Fitting a minibinder to a Bacillus YwpF-like protein

Our starting design was a minibinder of 65 residues, and it had no reliably predicted way of sitting on its target, a YwpF-like protein from Bacillus. None of the binders here was made or tested, so every structure and every effect on binding is a prediction.

Here is the target: MKTFKIASFLLADENEAREVEIIDGLIINQEDDKSTWLIELFVDPVHEPLFHSYEQQEELTVQVHITHRSNDPALLSVQIKAINKLEKGTSVLLEGILLQRRNEYAKQVLSELIDEGLEGKELVETFSTYLQQRKNIPSTEKP

And here is the starting binder: ETLIEKGLEFFEAAKKEGRRAYFRDDNGNILILPFQASPDELREYLREHAPELSSDAELDYLDDI

A script chose the mutations, building each candidate from the best design so far, which I will call the parent sequence. Mutations were always in the binder, and I will say so whenever a residue belongs to the target.

We began with D63P, in a loop near the binder's C terminus. Without a settled pose, the aspartate had no contacts to report. If this mutation was made, the prediction went, the binder would bind better. The proline rested against target M1, and it may have helped by stiffening the tail and offering methionine a nonpolar ring. D63P was carried forward.

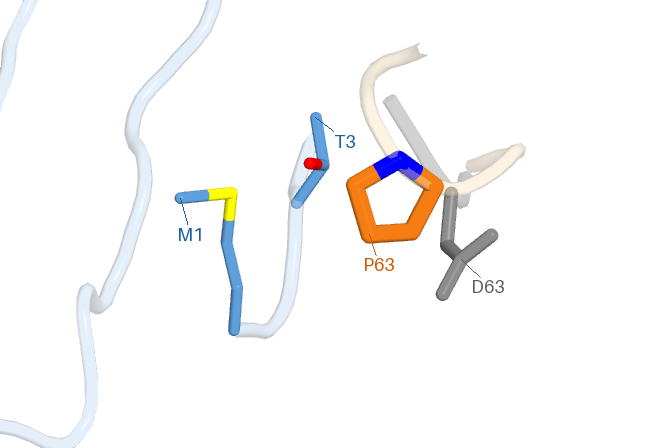
D63P near target M1 and T3, with the old side chain gray, the new one orange and target residues blue. In every panel, a dashed line is a polar contact in that particular model; a bond that most other predictions lack is treated as absent in the text.

Next came I30T, in the second strand, together with E41D, in the second helix. I30 had leaned on target Q30 and L38. E41 had touched target L86 and hydrogen-bonded to the backbone of target E87, close to that residue's negative charge. Put simply, the pair was predicted to make the binder stick more tightly. T30 kept the L38 contact and formed a hydrogen bond to Q30, while D41 kept the glutamate's interactions and also lay against E87. Threonine plausibly suited a half-polar, half-greasy spot, but I cannot divide the credit. Both were kept.

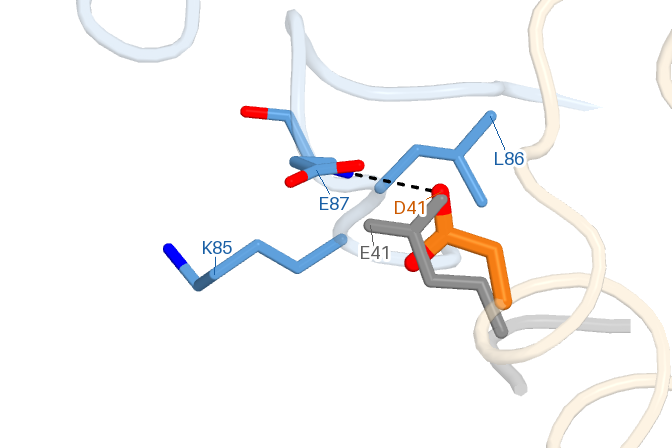
E41D beside target K85, L86 and E87.

A37L enlarged a loop alanine that sat against target L86. Against the parent sequence, this candidate lost heavily on predicted affinity. No dependable pose remained, which suggests there was room for a methyl group and little more. The alanine stayed.

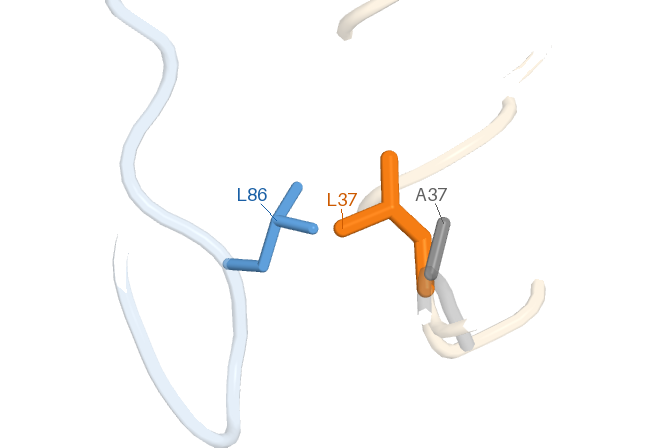
A37L laid onto the parent's pose, with target L86.

R24Q changed a first-strand arginine that only grazed target M1, Q30 and D32. The calculation flagged it as probably indistinguishable from the parent sequence. Glutamine still brushed M1 and Q30, so the charge apparently contributed little at this fringe of the interface. The mutation was not adopted.

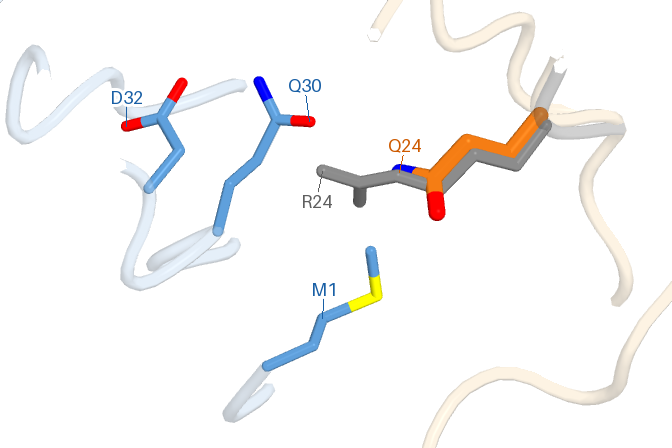
R24Q with target M1, Q30 and D32.

Q36S shortened a loop glutamine lying against target F42. With the parent sequence as the baseline, it lowered the computed affinity. Serine still reached F42, so the contacts alone did not explain the loss, though a smaller side chain may have covered less of the ring. Q36 was retained.

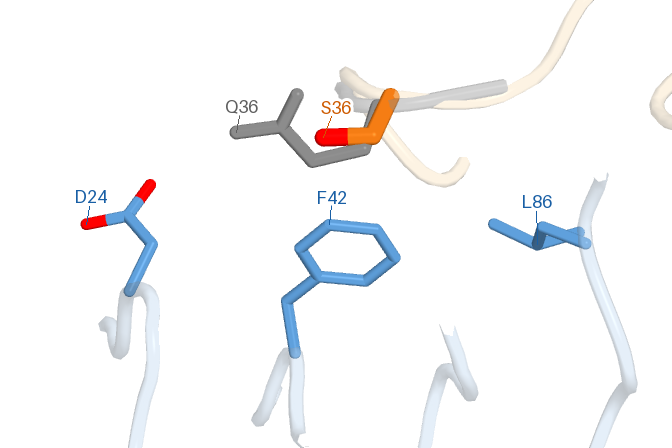
Q36S with target D24, F42 and L86.

E48K reversed a charge in the second helix, where glutamate had hydrogen-bonded to target N84. Here, predicted binding improved. The lysine bonded instead to the backbone of target I83, and binder Q36 gained a hydrogen bond to target D24. Lysine can donate to a backbone carbonyl as a charged glutamate cannot, which may have been the advantage. E48K joined the parent sequence.

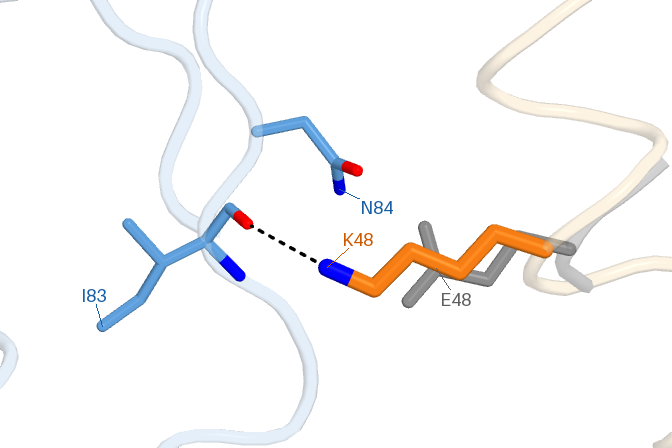
E48K with target I83 and N84.

Then Y22R and D41R came together. Y22, in the first strand, had rested on target M1, while D41 had touched target L86 and bonded to the backbone of target E87. If both changes were made, the binder was expected to bind far worse. The candidate had no trustworthy placement. You might have liked a positive charge near E87, but a long arginine may have fitted poorly at either position, and we cannot tell which. Both were dropped.

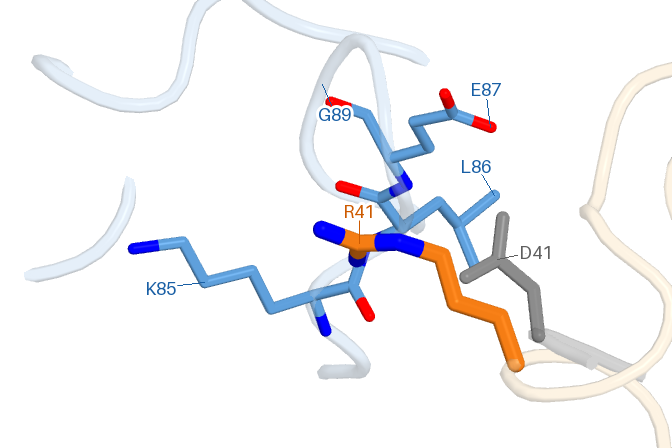
D41R laid onto the parent's pose, with target K85, L86, E87 and G89.

Y45F removed the hydroxyl from a second-helix tyrosine that lay against target N84. In short, the modelled binder stuck less tightly. Phenylalanine touched N84 and also target L93, but binder Q36 lost its bond to target D24, and binder H49 left target A82. Perhaps the hydroxyl had helped seat the helix on this partly polar surface. Tyrosine stayed.

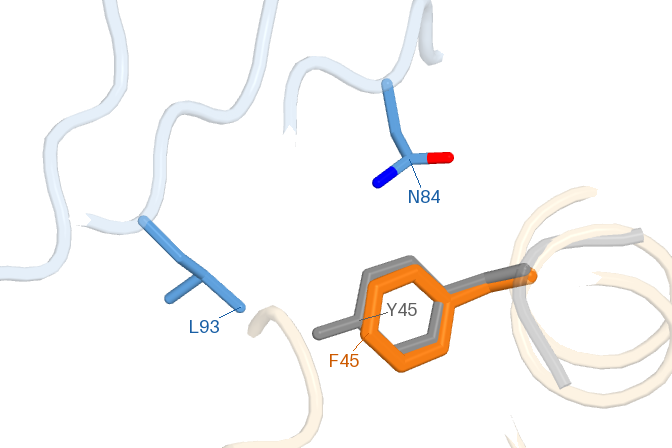
Y45F with target N84 and L93.

P34T replaced a loop proline nestled against target L86 and S91. Set against the parent sequence, it lost by a wide margin on computed affinity. The binder no longer found a definite pose. Proline restricts the backbone, so I suspect it had shaped this loop as well as supplying a contact. The mutation was discarded.

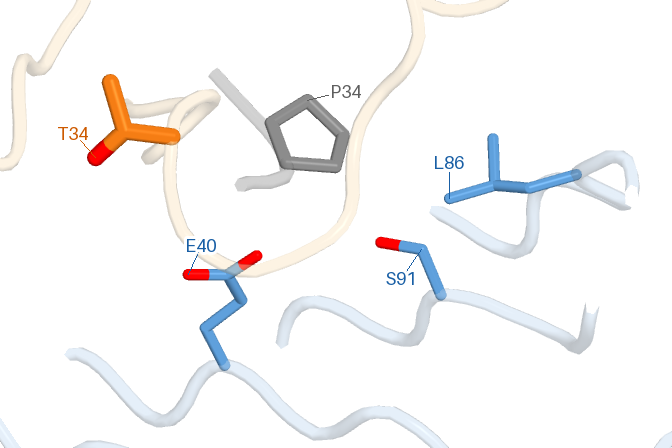
P34T laid onto the parent's pose, with target E40, L86 and S91.

Next door, L33H changed a leucine that made only glancing contact with target E40. This one was flagged in the prediction as probably much looser than the parent sequence. Its pose became uncertain, which so faint a contact hardly explains. The leucine may have supported the binder's own fold, and it was retained.

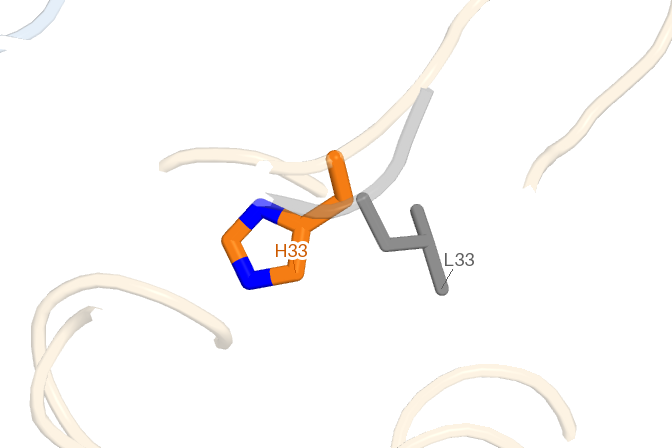
L33H laid onto the parent's pose, with no target residue close enough to draw.

Y45H put a smaller, more polar ring in place of the tyrosine on target N84. Relative to the parent sequence, it sharply lowered predicted affinity. Histidine did hydrogen-bond to N84, and binder R20 no longer sat near the like charge of target K5, but binder Q36 lost its bond to target D24. Taken with Y45F, this suggested a preference for a large ring with a polar tip. Y45 remained.

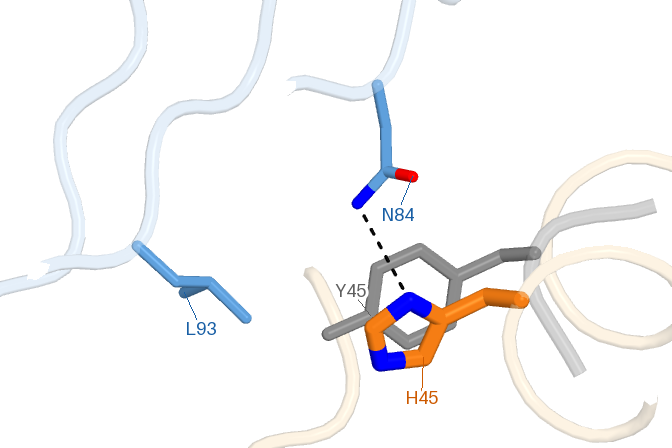
Y45H with target N84 and L93.

I32R changed a second-strand isoleucine that sat among target I28, L38, E40 and L93. As for this mutation, modelled binding suffered badly. No convincing pose emerged. Although E40 offered a possible charge partner, the rest of the patch was hydrophobic, and burying an arginine there probably cost too much. I32 stayed.

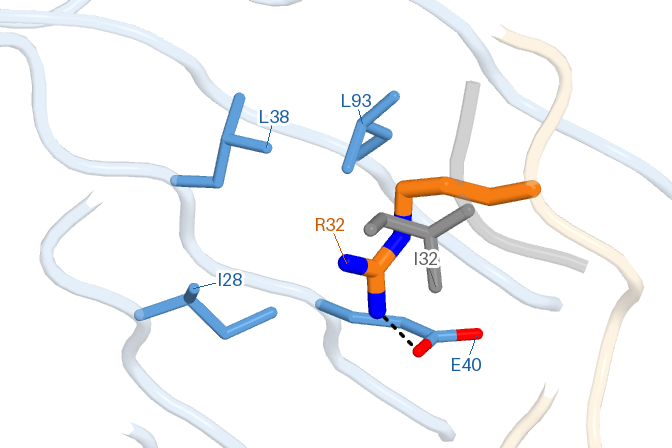
I32R among target I28, L38, E40 and L93.

I65F enlarged the binder's terminal residue, which had lain against target K5 and L26. If it was made, the binder was predicted to bind about equally well. The ring kept those contacts and reached target T3 and F4, while binder H49 lost touch with target A82. Gain and loss may have cancelled, or contacts at a chain end may have been worth little. The parent sequence was unchanged.

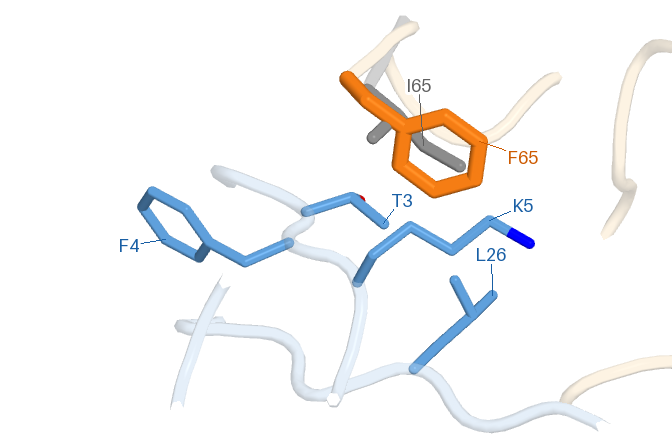
I65F with target T3, F4, K5 and L26.

L62S changed a leucine in the same tail, one that rested on target I28. Put plainly, the computed grip on the target became far weaker. The candidate could not be placed with confidence, presumably because a small polar serine could not replace a hydrophobic anchor. Leucine was kept.

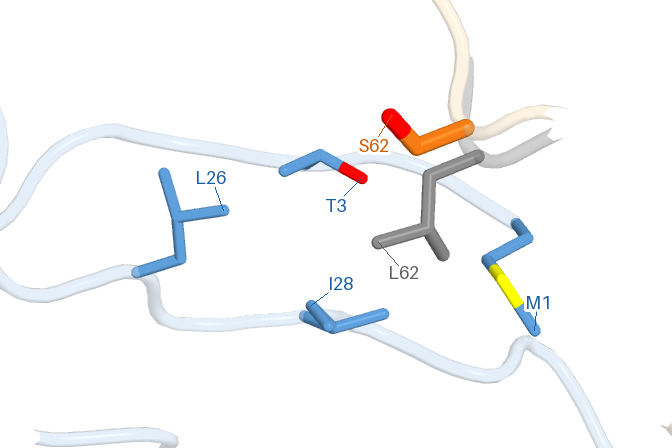
L62S with target M1, T3, L26 and I28.

L42M altered a second-helix leucine that had no consistent contact with the target. Against the parent sequence, this candidate won on predicted affinity. Methionine made no lasting contact either, so the interface gave no explanation, though packing within the binder might have changed. L42M was carried forward.

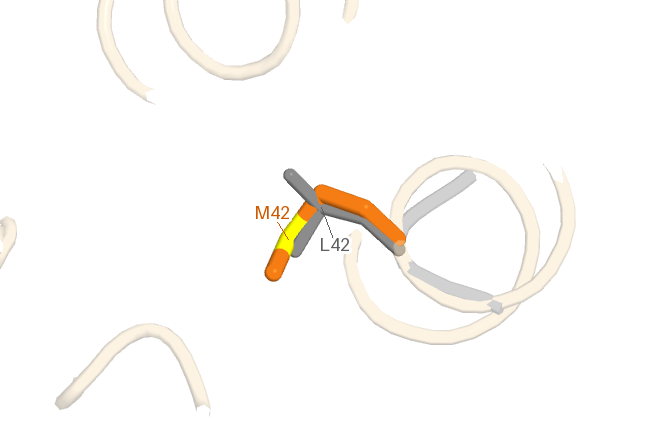
L42M, with no target residue close enough to draw.

Another candidate combined D41S with L62I. D41 had touched target L86 and bonded to the backbone of target E87, and L62 had sat on target I28. The prediction flagged the pair as probably looser than the parent sequence. Serine only skimmed L86 and E87, isoleucine kept I28 and added target T3, and binder P34 came away from L86. A weakened hold around L86 is a plausible cause, but neither mutation was tried alone. Neither was kept.

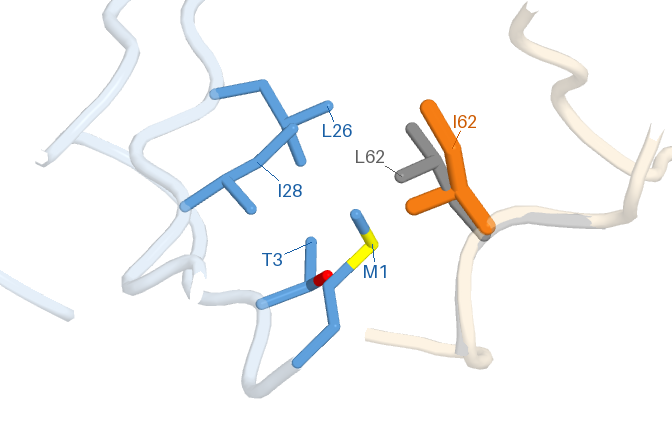
L62I with target M1, T3, L26 and I28.

H49I replaced a second-helix histidine that hydrogen-bonded to target N84. Taking the parent sequence as the baseline, it greatly reduced the expected affinity. Isoleucine found no regular partner on the target. Binder P63 gained a backbone hydrogen bond to target T3, which binder I65 also touched, but binder I32 lost target I28 and binder P34 lost target L86. Removing the polar contact may have let the binder shift toward its tail. H49 stayed.

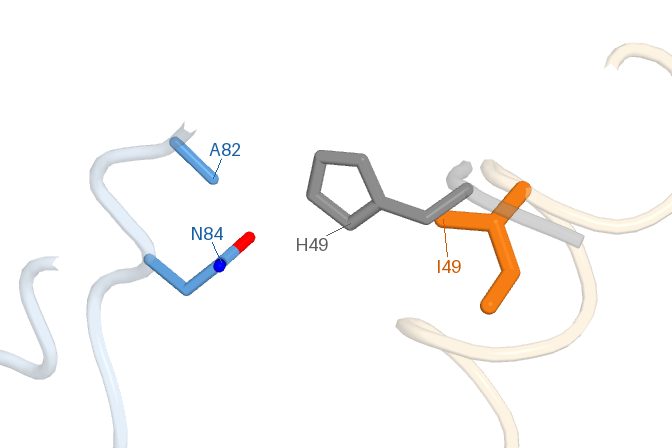
H49I with target A82 and N84.

F35R put a charge in place of a loop phenylalanine that had scarcely reached target E40. On this change, predicted binding improved. The arginine formed a salt bridge with target D24, despite lying near positive target K5. Binder R20 moved its own salt bridge from D24 to E40, binder Q36 gave up its bond to D24, and binder K48 regained a bond to the target I83 backbone that had lapsed. The likely benefit was that both target acids now had a positive partner. F35R was kept.

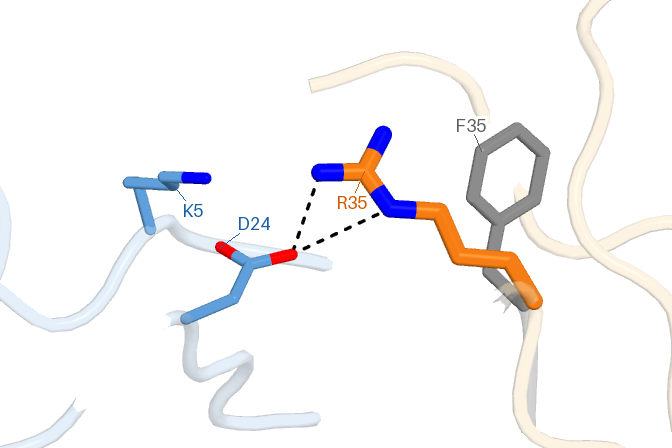
F35R with target K5 and D24.

That candidate was the best overall, carrying I30T, F35R, E41D, L42M, E48K and D63P. It was predicted to bind far better than the starting design, and its interface was modelled with confidence.

Here is its sequence: ETLIEKGLEFFEAAKKEGRRAYFRDDNGNTLILPRQASPDDMREYLRKHAPELSSDAELDYLPDI

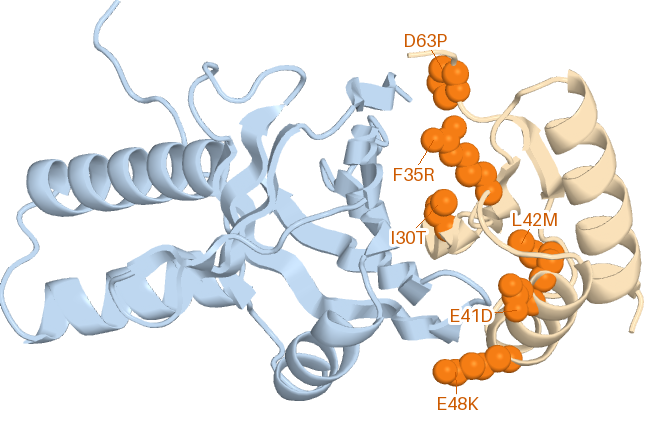
The whole final complex, with the target pale blue, the binder pale orange and side chains that differ from the start as orange spheres.

So what did this target want? Across a site made mostly of strands, the predictions favored well-fitted nonpolar side chains. Binder I32 covered the patch around target I28, L38 and L93, with binder L62 also on I28. A rigid P34 and a small A37 in the binder met target L86, while binder Y22 and P63 met target M1.

Around those contacts, the predictions favored particular polar partners. The binder's second helix offered Y45 and H49 to target N84, K48 to the backbone of target I83, and D41 to the backbone of target E87. Binder T30 bonded to target Q30, although neither it nor D41 was assessed alone. Binder Q36 suited target F42 better than serine did, and binder R20 and R35 paired with target E40 and D24.

The predictions argued against putting charge into the hydrophobic patch, adding bulk at binder position 37, shrinking position 62 to a polar residue, or giving up the proline at 34, the tyrosine at 45 or the histidine at 49. They also favored leucine at binder position 33 and methionine at 42, so even a residue that hardly met the target was not necessarily free to change.